Tuning a nanobody against a bacterial cupin domain

A glutamate on a helix of the target, a bacterial cupin type-2 domain-containing protein, is ringed by hydrogen bonds from the starting nanobody. The structures and outcomes described here all come from computation, and no affinity has been measured.

Target sequence: MKITNKLPVKNSKVNIKEKLELFHDYWNPRIVGELNGQYVKLAKFKGEFIWHKHEHEDELFLVIDGEFDMEFPDKTITVKEGEFLIVSAGVEHRSVARKEVSVLVFEPQSTINTGEVKNERTKEELETI

Starting nanobody: QVQLVESGGGSVQPGESLRLSCQASGRISDFQIMAWYRQAPGKQRELVARIFRGGTTEYGDSAWGRFTISRDNTRNTVYLQMTSLNVEDTAVYYCNGVGAGRAPGSSPEYYWGRGTQVTVSS

Structure prediction before any mutation:
Amino acid sequence: MKITNKLPVKNSKVNIKEKLELFHDYWNPRIVGELNGQYVKLAKFKGEFIWHKHEHEDELFLVIDGEFDMEFPDKTITVKEGEFLIVSAGVEHRSVARKEVSVLVFEPQSTINTGEVKNERTKEELETI
Amino acid sequence: QVQLVESGGGSVQPGESLRLSCQASGRISDFQIMAWYRQAPGKQRELVARIFRGGTTEYGDSAWGRFTISRDNTRNTVYLQMTSLNVEDTAVYYCNGVGAGRAPGSSPEYYWGRGTQVTVSS
Repeated sequence: MKITNKLPVKNSKVNIKEKLELFHDYWNPRIVGELNGQYVKLAKFKGEFIWHKHEHEDELFLVIDGEFDMEFPDKTITVKEGEFLIVSAGVEHRSVARKEVSVLVFEPQSTINTGEVKNERTKEELETI
Repeated sequence: QVQLVESGGGSVQPGESLRLSCQASGRISDFQIMAWYRQAPGKQRELVARIFRGGTTEYGDSAWGRFTISRDNTRNTVYLQMTSLNVEDTAVYYCNGVGAGRAPGSSPEYYWGRGTQVTVSS
């Protein structure tokens, strides 16, 4: 069976909670929108991601439900429900979540989740939902 | 297993309207998504419209502005109201239901009807 899935037409709303009900894995973002060469992604975090950086991309992390720590070499910032943090290009970081957190990520379409690091955690192609 | 049965297809002239129905043998409120897809000869099956359990609707490019998806949970029926039909809308229209996976990495459960033909011609 051949199916062509595309993002919904712009000028329509997206319900984040309904999208978050569609997946249950961690560290595997789903694309739910696109604009101006950037993606709107949803992801769930639990545990520790890897240290990495993005030479040319800023990333916005907005917490939908729960909370997580964004670790930098020199500090840790806790991001809580309804808050966001922007990680600047070139800045080493990793996300740490002691409990499941649901996060909206807004970033350029070129962004690879592990940055310059390639390993089993790297996601080069993401599901659109 | 839930069965989905489409009806309401047929032949119409450009500019006319049709209403498709999809009757489920089980509770449609148990699905995360109910949807209409279509497939024209030689083309891939494409999303026309979908409605989420919470009531949000989303439309494919070809349907936006002309088609409306709706549902009646008490009758376990999903509808597609099609207006301003044109020859490019000629296709088999399929009802689809999607259940969410229960565990990390599990696949969604997909249910498909057998389809109903819509033909638009002068």

Numbering runs sequentially along each chain, without an antibody scheme. The glutamate is target E18, which shares its helical stretch with K19, E21 and L22. The nanobody's CDR2 meets E18 and K19, CDR1 meets L22, and CDR3 reaches target H24 and D25, while the framework lies along the target's N-terminal segment. Every swap is in the nanobody, and each variant is made from and compared with the incumbent, the best design so far.

What happens with R to H at position 53 and Y to M at position 59? Both are in CDR2, where R53 only grazes target E18 and Y59 forms a backbone-to-backbone hydrogen bond with target V9.

Prediction: Binding is weaker. H53 still grazes E18 and M59 keeps the backbone bond, so the contacts explain little and neither swap can be singled out.

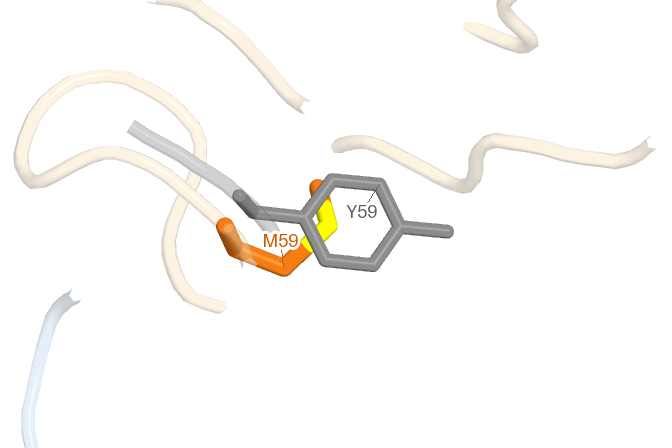
Y to M at position 59, with no target residue near enough to draw; close-ups show old side chains in gray, new ones in orange and target residues in blue. Throughout, dashed lines are the polar contacts of just the one model drawn; the text counts only contacts that most of the models share.

How does G to R at position 54 fare? This CDR2 glycine hydrogen-bonds to target E18 through its backbone.

Prediction: The variant binds more weakly. R54 keeps that bond, rests against E18 and forms a salt bridge with target E21. However, nanobody T56 loses touch with target K13, and Y59 loses its bond to V9. A side chain here may displace the loop at a cost the salt bridge cannot repay.

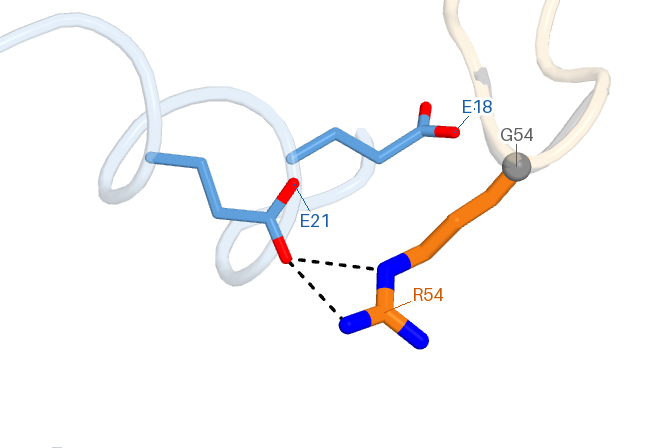
G to R at position 54, with target E18 and E21.

What about T to H at position 56 together with E to Q at position 58? In CDR2, T56 lies against target K13 and N15 and hydrogen-bonds to E18. E58 touches target P8 and forms a salt bridge with K19.

Prediction: Binding is much weaker, and the nanobody cannot be placed reliably. Histidine is bulkier than threonine and glutamine lacks the charge for a salt bridge, so either could be responsible.

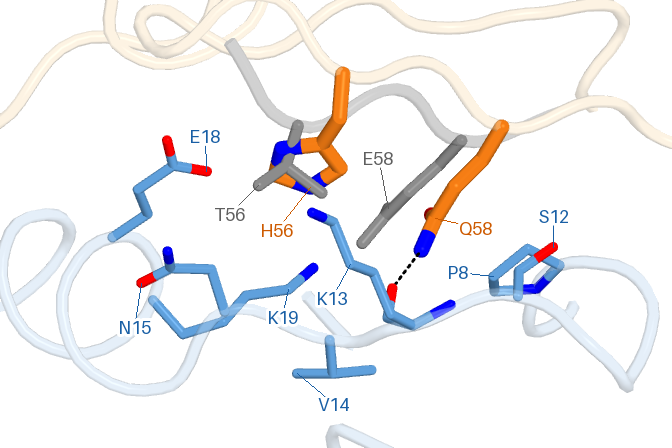
T to H at position 56 and E to Q at position 58, with target residues including P8, K13, N15, E18 and K19.

What does F to L at position 52 do? The CDR2 phenylalanine rests against target E18 and K19.

Prediction: Binding weakens. L52 touches the same residues, but nanobody G54 and G55 lose their backbone bonds to E18, while T56 gains one. The flat ring probably fits these side chains in a way that positions the loop better than branched leucine does.

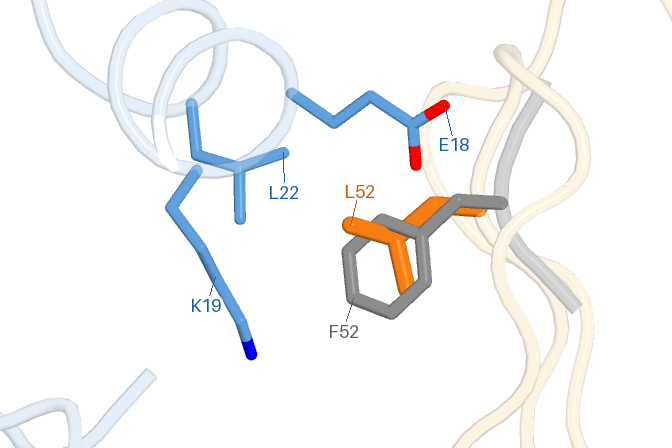
F to L at position 52, with target E18, K19 and L22.

And F to W at position 52, which sets a larger ring in place of the one against target E18 and K19?

Prediction: Much weaker binding follows, with no trustworthy arrangement of the complex. Tryptophan may be too large for the space. Since leucine also loses, the site seems to select for shape as well as hydrophobicity.

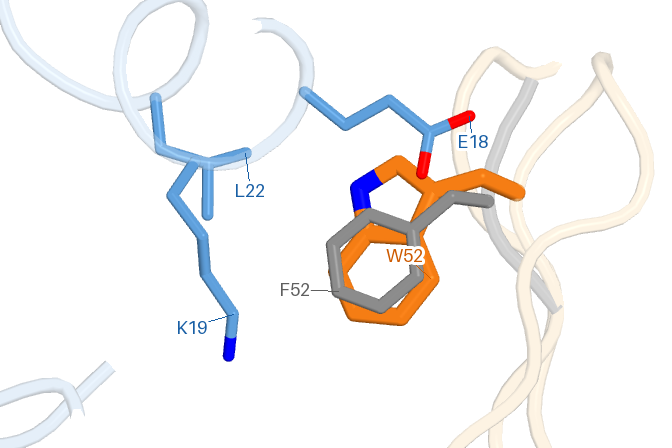
F to W at position 52, laid onto the earlier design's pose, with target E18, K19 and L22.

What comes of E to F at position 58? The glutamate contacts target P8 and pairs with the positive charge of K19.

Prediction: Binding is far weaker, and the nanobody's placement is uncertain. Phenylalanine cannot form the salt bridge and adds bulk. The earlier glutamine variant also removes this charge, so both results suggest that K19 needs an acidic partner.

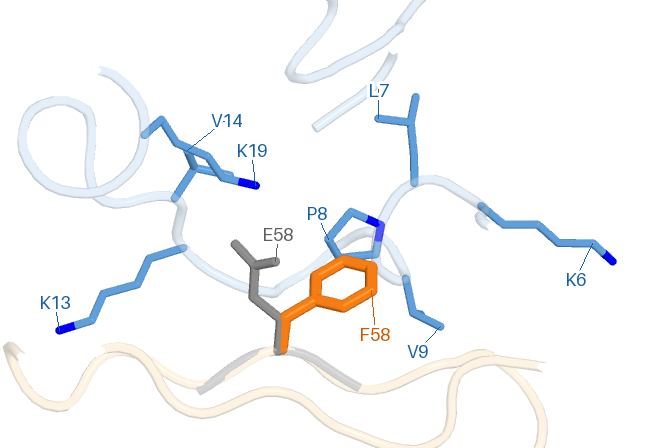
E to F at position 58, laid onto the earlier design's pose, with target residues including P8, V9 and K19.

How does R to P at position 50 compare? This arginine, at the start of CDR2, holds its positive charge close to that of target K19.

Prediction: The variant binds much more weakly and has no dependable pose. Proline removes the like charge, but it also lacks a backbone NH and may distort the strand leading into the loop.

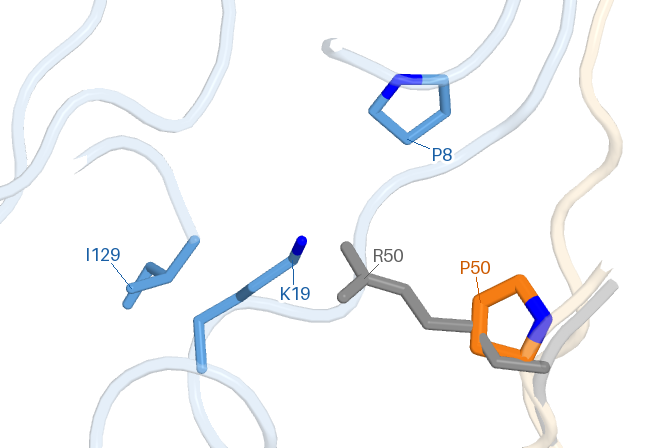
R to P at position 50, laid onto the earlier design's pose, with target P8, K19 and I129.

What about R to I at position 50 with G to Y at position 54? R50 sits near target K19, and the G54 backbone bonds to target E18.

Prediction: Binding is much weaker, with no convincing placement. Isoleucine offers no hydrogen bond to the nearby lysines, and tyrosine may crowd the turn at E18. Their effects cannot be separated.

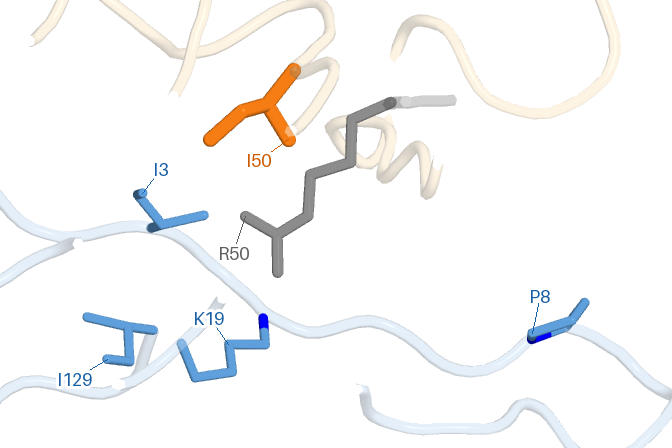
R to I at position 50, with target I3, P8, K19 and I129.

What happens with R to Q at position 50, where the arginine faces the like charge of target K19?

Prediction: Binding is stronger, and this variant becomes the incumbent. Q50 hydrogen-bonds to target K6. In the framework, Q44 gains contact and a hydrogen bond with target N5, and R45 reaches target I3. These come at the price of the bonds from G55 to target E18 and from Y59 to target V9, and E58's contact with P8. Glutamine probably helps by removing repulsion while staying polar and suiting the strand, a combination neither proline nor isoleucine offers.

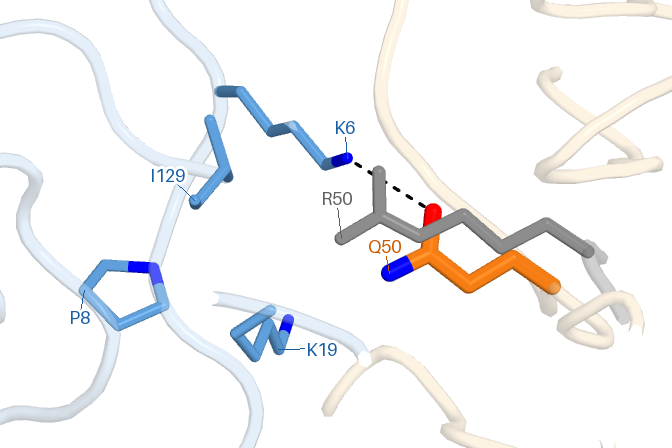
R to Q at position 50, with target K6, P8, K19 and I129.

With Q50 in place, what do G to S at position 54 and G to D at position 105 do? G54 bonds to target E18 through its backbone, while G105 in CDR3 has no lasting target contact.

Prediction: Binding is far weaker. S54 hydrogen-bonds to E18, D105 only brushes target D25, and nanobody T56 loses contact with target N15. Serine may disturb the turn, or the aspartates may repel each other.

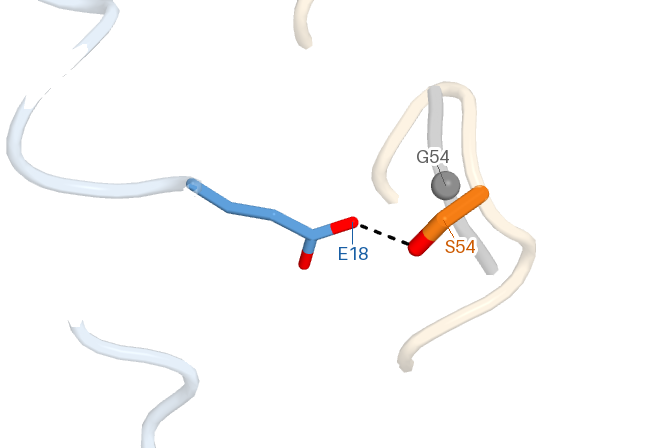
G to S at position 54, with target E18.

How does F to W at position 52 fare alongside T to F at position 57? F52 lies against target E18 and K19, and T57, also in CDR2, only skims target S12 and K13.

Prediction: The pair makes binding much weaker and leaves the pose unresolved. Tryptophan alone has a similar effect on the starting design, so it may suffice here, and little can be said about F57.

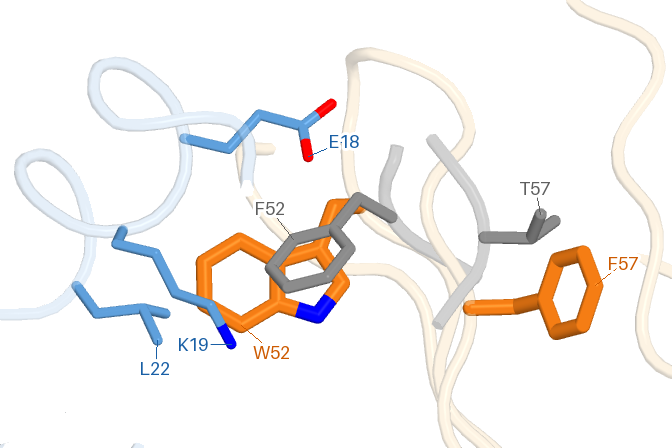
F to W at position 52 and T to F at position 57, with target E18, K19 and L22.

What follows from G to Y at position 54 and Y to R at position 59? G54 bonds to target E18, and in this incumbent the Y59 backbone bonds to target S12.

Prediction: Binding is much weaker, and no reliable complex emerges. Every variant that replaces G54 loses, which suggests the turn needs glycine's small size or flexibility. R59 could also contribute by bringing positive charge toward a lysine-rich loop.

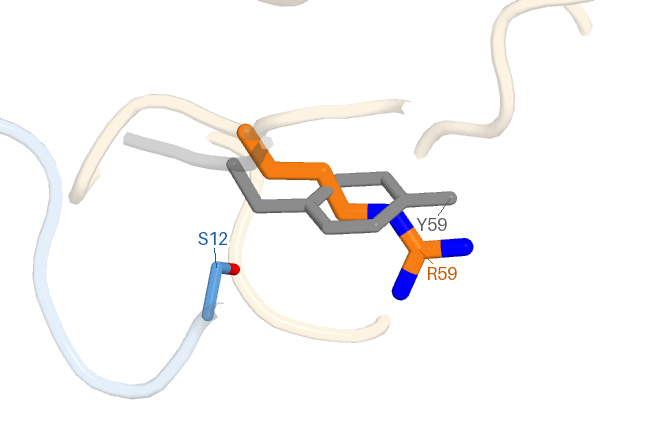
Y to R at position 59, with target S12.

What about Q to R at position 50 with R to N at position 53? Q50 hydrogen-bonds to target K6, while R53 has no persistent contact in this incumbent.

Prediction: Weaker binding results, and the nanobody shifts on the target. R50 again sits near K19, and N53 only grazes E18. Contacts with target P8 and V9 from the starting design return, but nanobody Q44 loses its hold on target N5. Renewed repulsion is a plausible cause, though N53 may share the responsibility.

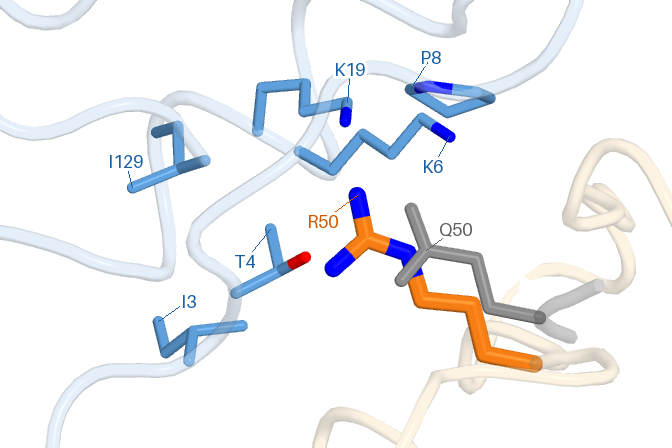
Q to R at position 50, with target residues including K6, P8, K19 and I129.

What do I to V at position 33 and Y to F at position 59 do? I33 in CDR1 rests against target L22, and the Y59 backbone bonds to target S12.

Prediction: The variant binds more strongly and becomes the incumbent. V33 only just reaches L22, and F59 keeps the bond to S12. Elsewhere, nanobody Q32 gains contact with target E21, R53 forms a salt bridge with E21, and G55 regains its bond to target E18. Trimming a methyl and a hydroxyl group may let the loops settle against the helix, but neither swap can be credited alone.

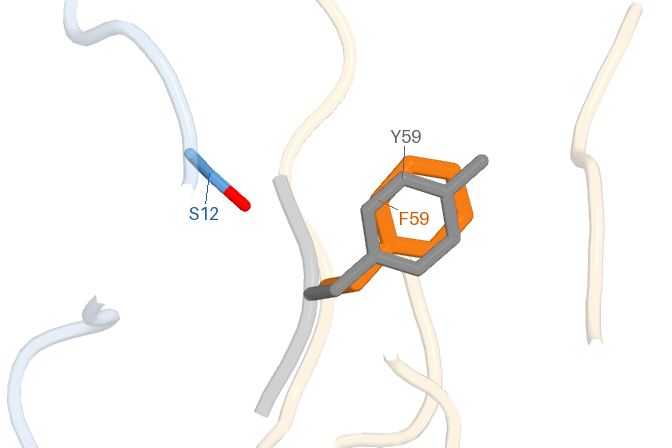
Y to F at position 59, with target S12.

In this new setting, what does Q to R at position 50 do by itself? The glutamine still hydrogen-bonds to target K6.

Prediction: Binding is weaker. R50 bonds to the backbone of target I129 but again lies near K19. Contacts with target P8 and V9 rearrange, nanobody Y37 loses its bond to K6, and Q44 loses contact with N5. This isolated reversal supports the idea that positive charge fits poorly beside the target's lysines.

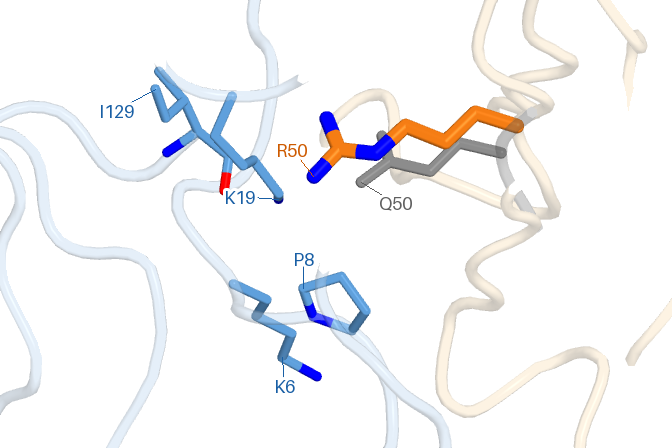
Q to R at position 50, with target K6, P8, K19 and I129.

How do R to Q at position 53 and G to K at position 101 fare? R53 now forms a salt bridge with target E21, and G101 in CDR3 bonds to target H24 through its backbone.

Prediction: Binding becomes far weaker, and the pose is in doubt. Glutamine gives up the salt bridge, and lysine may crowd the approach to H24. Either or both could matter.

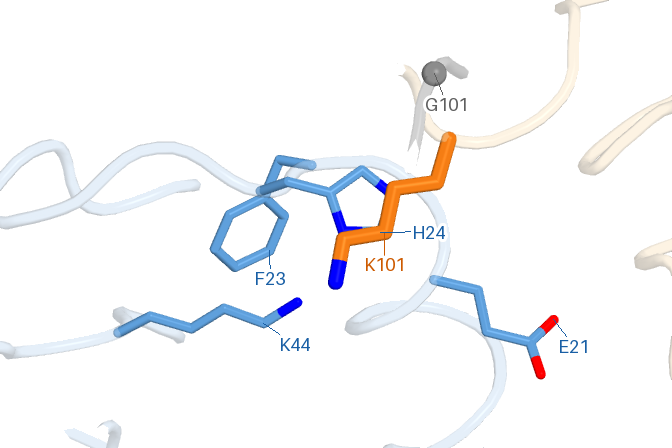
G to K at position 101, laid onto the earlier design's pose, with target E21, F23, H24 and K44.

What happens with A to Y at position 103? This CDR3 alanine makes only glancing contact with target H24.

Prediction: Binding is essentially unchanged, and the incumbent stays. Y103 likewise just brushes H24, so the ring probably finds little surface to cover.

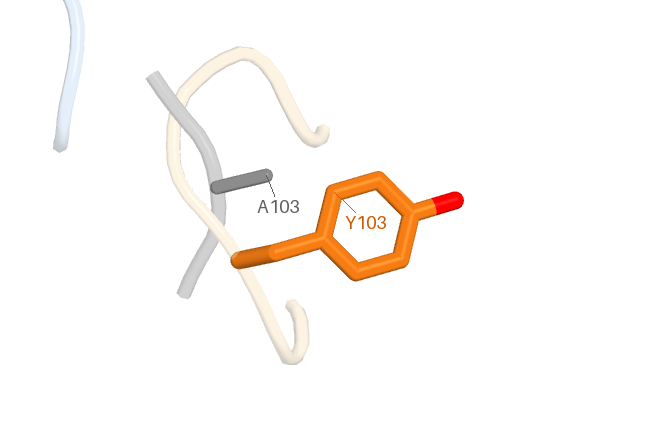
A to Y at position 103, with no target residue near enough to draw.

The best design overall carries I to V at position 33, R to Q at position 50 and Y to F at position 59. Its predicted binding is stronger than that of the start, with moderate confidence in the modelled interface.

Final nanobody: QVQLVESGGGSVQPGESLRLSCQASGRISDFQVMAWYRQAPGKQRELVAQIFRGGTTEFGDSAWGRFTISRDNTRNTVYLQMTSLNVEDTAVYYCNGVGAGRAPGSSPEYYWGRGTQVTVSS

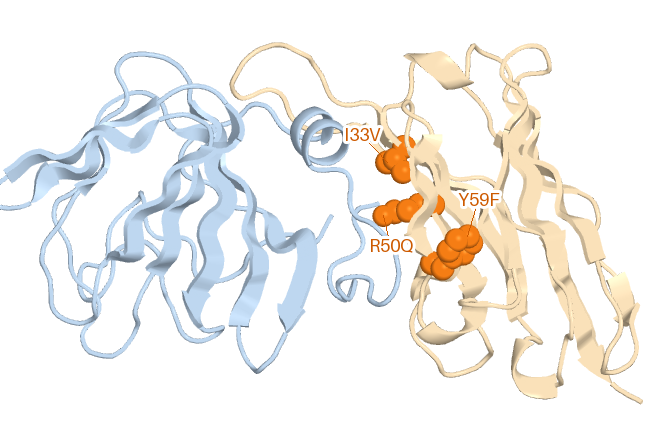
The whole final complex, with the target in pale blue, the nanobody in pale orange and the side chains that differ from the start as orange spheres.

Against this target, the predictions favor a closely fitted CDR2. Nanobody F52 covers target E18, K19 and L22, while G54, G55 and T56 hydrogen-bond to E18. They favor an acidic side chain at position 58 for target K19 and a neutral, polar glutamine at position 50 for target K6. V33 and F59 are favored as a pair, and with them R53 reaches target E21.

Beyond CDR2, nanobody G101 bonds to target H24, and Y37, Q44, R45, Y110 and W112 hold the target's N-terminal segment, though no variant tests these residues singly. Extra bulk at position 103 brings no predicted gain. The predictions argue against arginine or proline at position 50, leucine or tryptophan at position 52, giving up the glycine at position 54, and leaving target K19 without its acidic partner.